# Minibinder changes against a TonB C-terminal domain-containing protein

The target was a TonB C-terminal domain-containing protein from Burkholderiaceae.

Target sequence: MLATKTISFNELKQLDCQIPQPVYPRKSKRLDQEGVVVLKVTIGANGHVVAAAVSKSSGFPLLDAAAVDALRVGQCHPYVDGGLPRQVQALQAIAFRLND

Starting binder: SEEERKRELRETIKRVGKRLFGSPGPKAFDEEWLRSLSLEELEQLAGQLSQMEYLAKNDPEAFRRQFPNVIQ

Co-folded model of the target and the binder:
């Protein structure tokens, strides 16, 4: 019934989402591929992530896929608007960096 | 104005993103993509990056707990 709401960062923090750490692909490490992918994450009314789509590619498909795979299984507290749980969306940046 | 606020947010995102992630890979937060974002999306992303920067500088353990999505 209600349209999907883009929530603020403070609202996203309050959902206390549990997202597994993305797996840095072995091939990407071997090729020194690094980057930032930004995903649009849709959190269903029950708090489960129902969609994760690339909004800004890292430039490397393996990194993008690793980020999508991690976010797709995320779980959050439901966002409640006026006593009713509601589907929401937010952007999530995921960085793949090779450091010492 | 809304357009002025969007411009300010785009500059903030570029500045903070560069400090957090440097320039690994092709481009981080390029202007063309940032112009495609709504005001609400820009505000959300700027808040996210600013909190990341604050924690990375002042409380690295809290950073790792709250932003496990920065991968090494």
């Amino acid at each position: 019934m209600l349209a999907t709401k883009t929530i603020s960062f403070n609202e996203l923090k309050q959902l206390d989402c549990q997202i597994p750490q993305p797996v840095y692909p072995r091939k990407s490490k071997r090729l020194d591929q690094e980057g930032v992918v930004v995903l649009k994450v849709t959190i269903g009314a029950n708090g489960h992530v129902v969609a994760a789509a690339v909004s800004k590619s890292s430039g490397f498909p393996l990194l993008d896929a690793a980020a999508v795979d991690a976010l797709r299984v995320g779980q959050c507290h439901p966002y409640v608007d006026g006593g009713l749980p509601r589907q929401v969306q937010a952007l999530q940046a995921i960085a793949f960096r090779l450091n010492d | 104005s809304e357009e002025e606020r969007k411009r300010e947010l785009r500059e903030t995102i570029k500045r903070v993103g560069k400090r957090l992630f440097g320039s690994p890979g092709p481009k981080a937060f390029d202007e063309e993509w940032l112009r495609s974002l709504s005001l609400e999306e820009l505000e959300q992303l700027a808040g996210q990056l600013s909190q990341m920067e604050y924690l990375a500088k002042n409380d690295p353990e809290a950073f790792r707990r709250q932003f496990p999505n920065v991968i090494q």

All structures and binding effects here were computed, and none is an experimental finding.

## Helix 4 and the flanking loops

F21W/Q48N/F67L made for a far worse predicted binder. In the parent, F21 on helix 1 lay against target V36 and A95, Q48 on helix 4 hydrogen-bonded to target Q92 and the L91 and A93 backbone, and loop residue F67 touched target F9. Asparagine may have been too short for those bonds, but the variant could not be placed reliably.

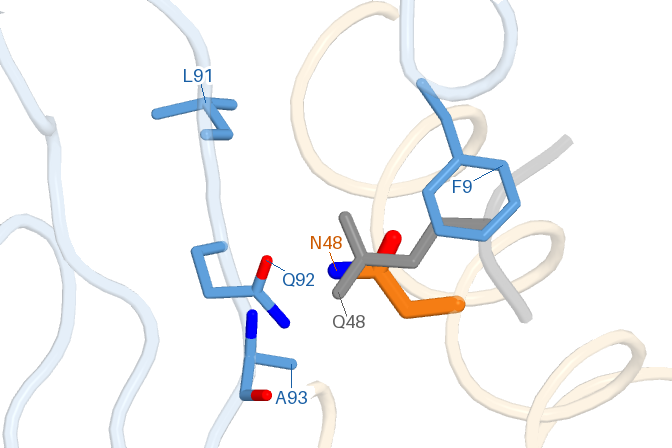
Q48N beside target F9, L91, Q92 and A93, with the old side chain gray, the new one orange and target residues blue. Each close-up shows one of several predicted models, with close polar atoms joined by dashes; the text follows the consensus of the predictions, so the two can differ.

The complex bearing D30N/E41L/Q44I was predicted to be far looser than the parent's. The changes removed salt bridges to target K56 and K40 and a hydrogen bond to the target L91 backbone, respectively. The binder shifted, perhaps for want of these polar anchors.

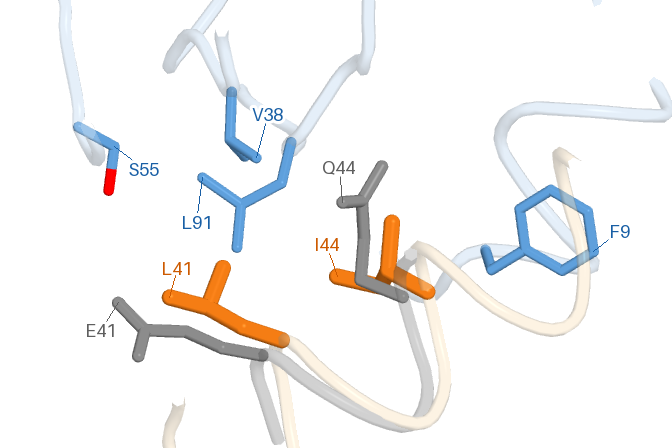
Q44I and E41L near target F9, V38, S55 and L91, with the parent overlaid on the new pose.

With E40G/E41K/Q72N, the binder was expected to grip more loosely. Its packing against target T6 and N99 faded. Binder K41 hydrogen-bonded to target Q89, but its positive charge could not pair with target K40 as glutamate had.

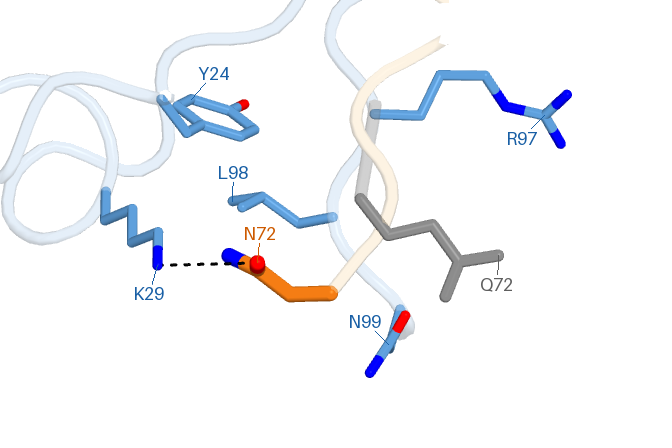
Q72N near target Y24, K29, R97 and N99.

The takeaway for G25V/Q48R was that predicted binding deteriorated sharply. Binder position 25, on helix 2, made no lasting contact in either form. R48 reached target L12 and still bonded to Q92, but gave up the bonds to the target backbone, a plausible cause.

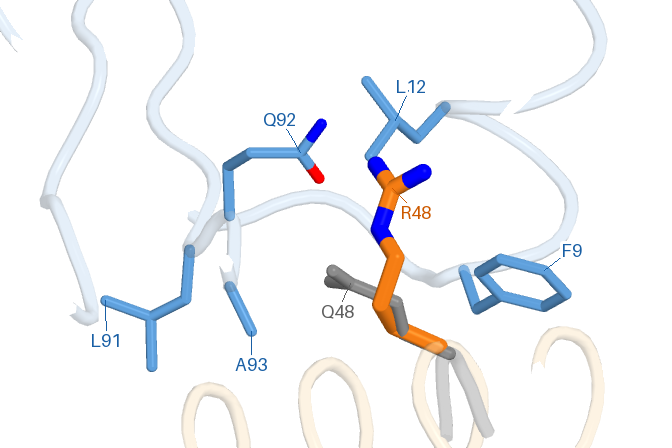
Q48R among target F9, L12, L91, Q92 and A93.

E40G/Q44M made for a better predicted binder and became the parent. Binder M44 traded glutamine's backbone hydrogen bond for broader packing across target I7, S8, F9, L12, A90 and L91. A flexible, nonpolar chain probably suited this largely hydrophobic patch, though its effect was not separated from that of G40, which only grazed target T6.

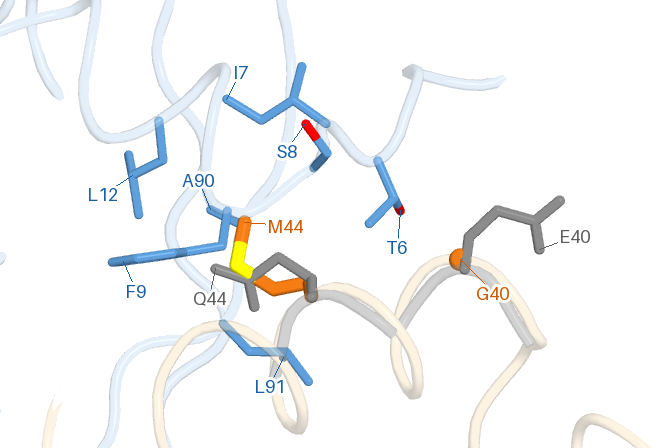
Q44M and E40G beside target T6 through F9, L12, A90 and L91.

The complex carrying F29W/E41R/L45K was modelled as far looser, with no dependable pose. In the parent, loop residue F29 rested on target V38, E41 paired with target K40 and L45 skimmed target L91. Added positive charge near that lysine may have been repelled.

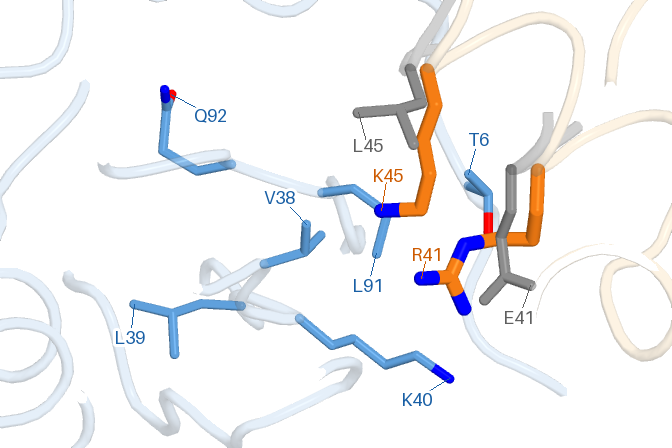
E41R and L45K overlaid on the parent's pose, near target V38, K40 and L91.

Once M52L/V70A/Q72L was made, the computed grip weakened. Binder L52 had no lasting contact, and A70 kept its backbone pairing with target A95. The terminal L72 lost glutamine's packing on target Y24 and F96 and its backbone pairing with target A95 and R97. The pose shifted, possibly because the tail was less well anchored.

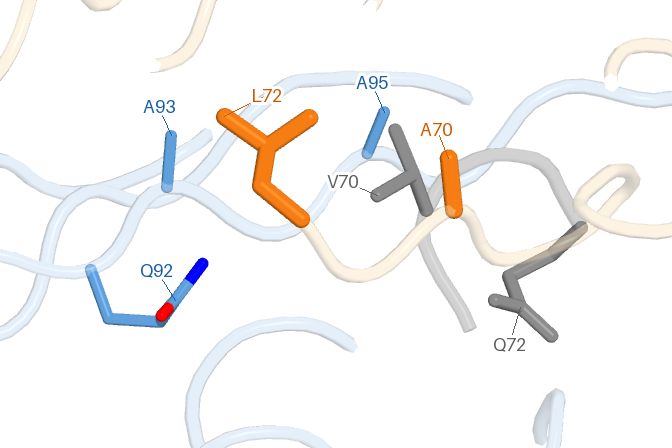
Q72L and V70A near target Q92, A93 and A95, with the parent overlaid on the new pose.

For L20E/F21W/M44W, predicted binding fell steeply. The parent's L20 had brushed target R97, F21 had covered target V36 and A95, and M44 had filled the patch around target F9. The tryptophans may have been too bulky, but no reliable pose emerged to show it.

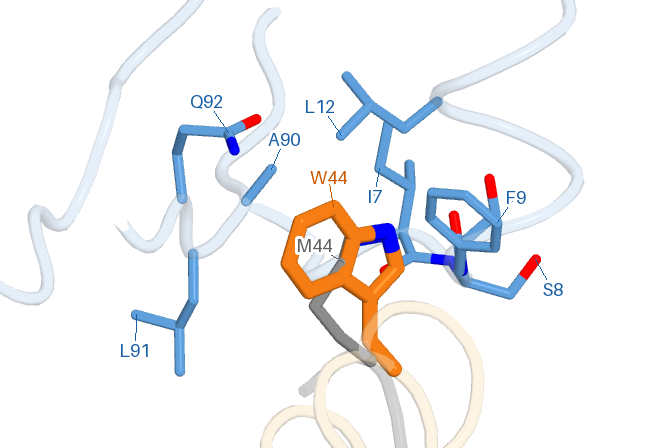
M44W overlaid on the parent's pose, near target I7, F9, L12 and L91.

E41D/L49H/Q66E made for a much poorer predicted binder. D41 kept the salt bridge to target K40, and E66 on helix 5 added one to target K13. However, H49 made no stable contact, and neighbouring binder Q48 lost its bonds to target Q92 and A93, which may have outweighed the gain.

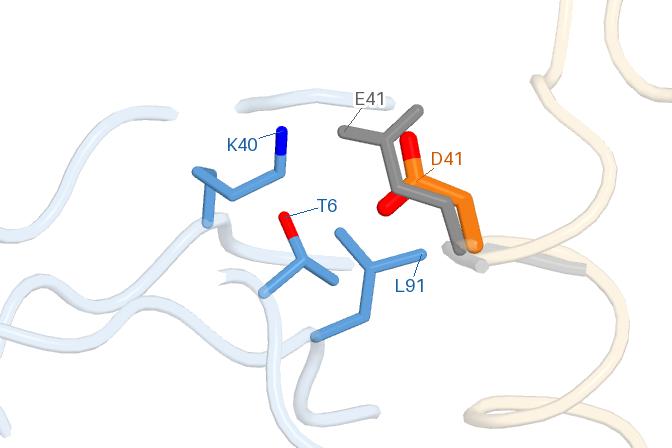
E41D beside target T6, K40 and L91.

## The C-terminal segment and the target's strands

The complex bearing G47A/Q66E/N69F was predicted to be tighter, and this variant became the parent. Binder A47 set a methyl group against target F9, and E66 paired with target K13. In the tail, F69 exchanged asparagine's contacts with target Q21 and P22 for packing on I19, Q92 and I94. Covering more nonpolar surface probably helped, though no change was isolated.

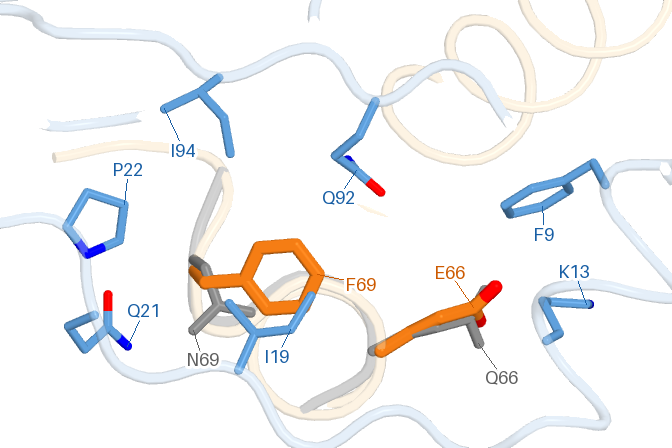
N69F and Q66E near target K13, I19, Q21, Q92 and I94.

With A28D/E66V/F67L, the binder was expected to hold far more loosely. It adopted a different pose, in which D28 on helix 2 paired with target R97 but sat near the like-charged target E34. The binder's V66 lost the bridge to target K13, and its L67 lost contact with target F9.

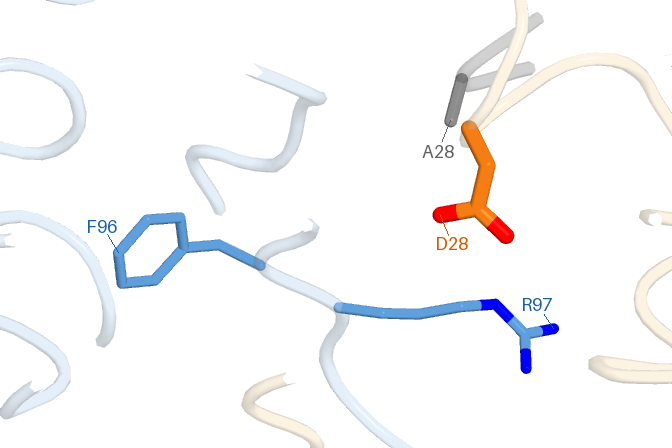
A28D near target F96 and R97, with the parent overlaid on the new pose.

The takeaway for F29L/E41H was that predicted binding held steady, and the parent was kept. Binder L29 only brushed target V38. H41 lost the bridge to target K40 but stayed against target L91 and hydrogen-bonded to T6 and Q89, which may have compensated.

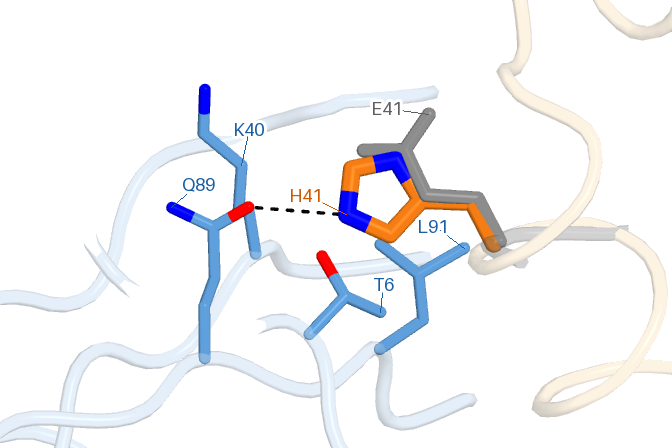
E41H among target T6, K40, Q89 and L91.

Q48I/E66R made for a far worse modelled binder. I48 touched target A93, but its hydrocarbon side chain could not reproduce glutamine's hydrogen bonds, and R66 could not pair with target K13. The pose shifted, and binder D30 lost its bridge to target K56.

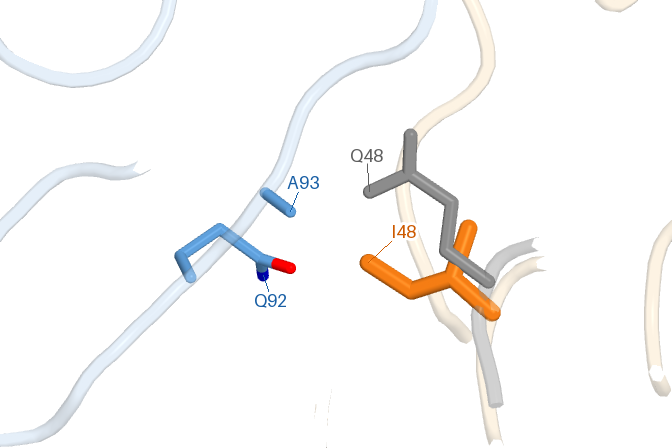
Q48I near target Q92 and A93, with the parent overlaid on the new pose.

The complex with L37F/E41R/F69H was computed to be much looser. Binder loop residue F37 gained packing on target L91, but R41 put a positive charge beside target K40, and the more polar H69 kept only target I94 of phenylalanine's partners. Repulsion and reduced packing could both have contributed.

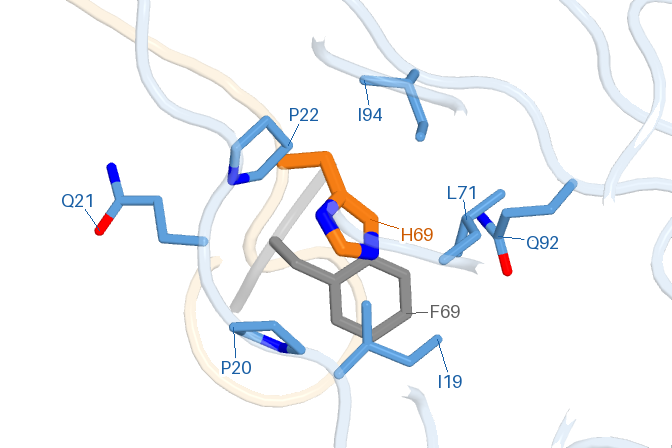
F69H near target I19, Q21, Q92 and I94.

## Helices 2 and 3 and the tail

Once P24L/E53D/I71V was made, the binder was predicted to grip more tightly, and it became the parent. L24 on helix 2 settled against target E34, G35 and R97, a surface proline had scarcely reached. Binder position 53 remained without a steady contact. Where I71 had leaned on target R97, V71 packed against target P22, Y24 and F96 and paired with the A95 and R97 backbone. Valine's liking for extended strands may have helped. The gain came despite binder E66 losing its salt bridge.

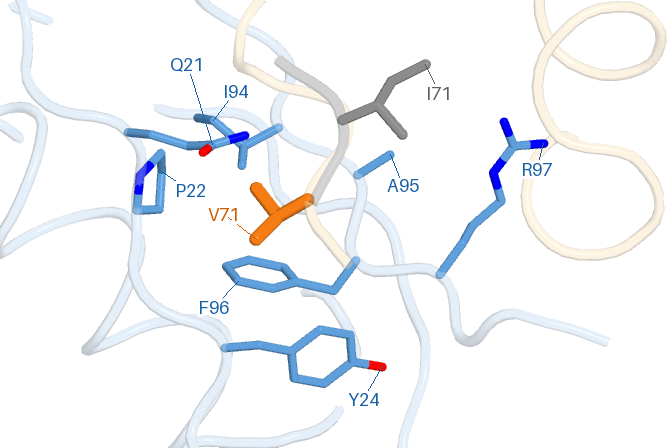
I71V among target P22, Y24, A95, F96 and R97.

For F29L/W33E, predicted binding deteriorated greatly, and no trustworthy pose was found. The parent's W33 on helix 3 had covered target V38, S55 and K56 while hydrogen-bonding to S55. Since F29L had been tolerated alongside E41H, replacing this large ring with a charged group was the likelier cause.

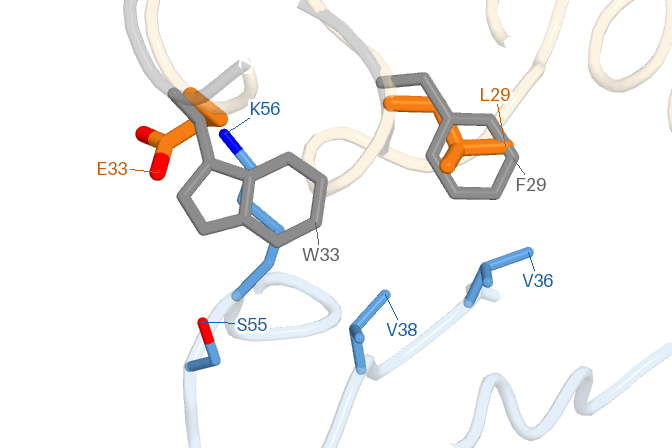
W33E and F29L overlaid on the parent's pose, near target V36, V38, S55 and K56.

Q48P/F69G made for a far weaker predicted binder. P48 still touched target F9, but lacked glutamine's hydrogen bonds and may have distorted helix 4. G69 gave up the ring's packing on target I19, Q92 and I94, along with the backbone pairing to target A95.

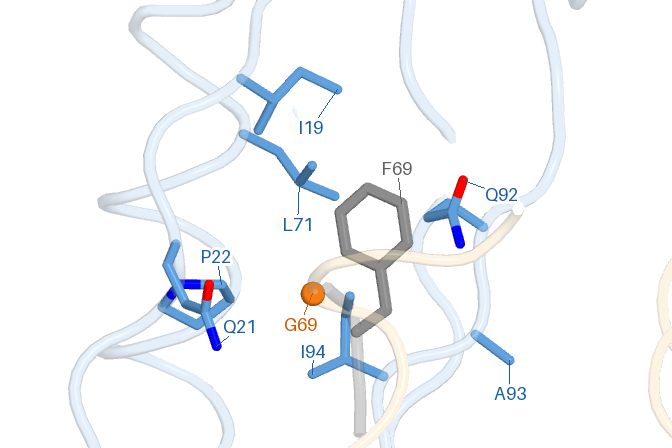
F69G near target I19, P22, Q92 and I94.

## The whole interface

The best design combined E40G/Q44M, G47A/Q66E/N69F and P24L/E53D/I71V, and was predicted to bind far better than the start.

Final binder: SEEERKRELRETIKRVGKRLFGSLGPKAFDEEWLRSLSLGELEMLAAQLSQMDYLAKNDPEAFRREFPFVVQ

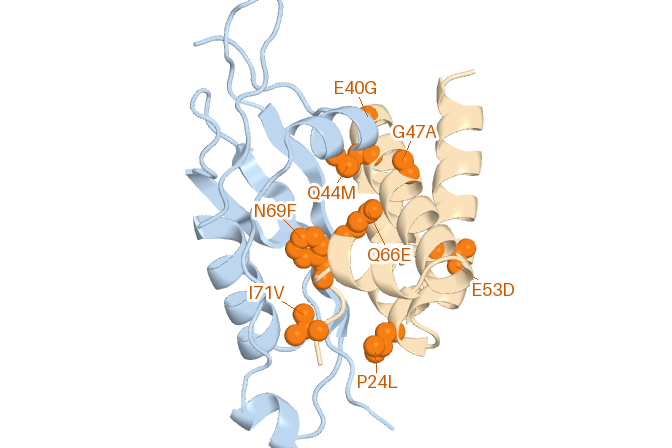
The final complex, with the target pale blue, the binder pale orange and side chains that differ from the start as orange spheres.

Every variant combined changes, so preferences at single positions remain inferences. On binder helix 4, the predictions favored glutamine at 48 to bond with the target's L91–A93 strand, with methionine at 44 and alanine at 47 around target F9. Binder position 41 suited glutamate opposite target K40, although histidine was tolerated.

Elsewhere on the binder, they favored aromatic F21 and W33 over target V36 and V38, leucine at 24, and acidic D30 facing target K56. The preferred tail had phenylalanines at 67 and 69, valine at 71, and a backbone paired with target A95 and R97. The salt bridge from binder E66 appeared dispensable.

The predictions argued against replacing binder Q48, putting lysine or arginine at 41, enlarging 21 or 44 to tryptophan, and giving up the hydrophobic rings at 33, 67 or 69.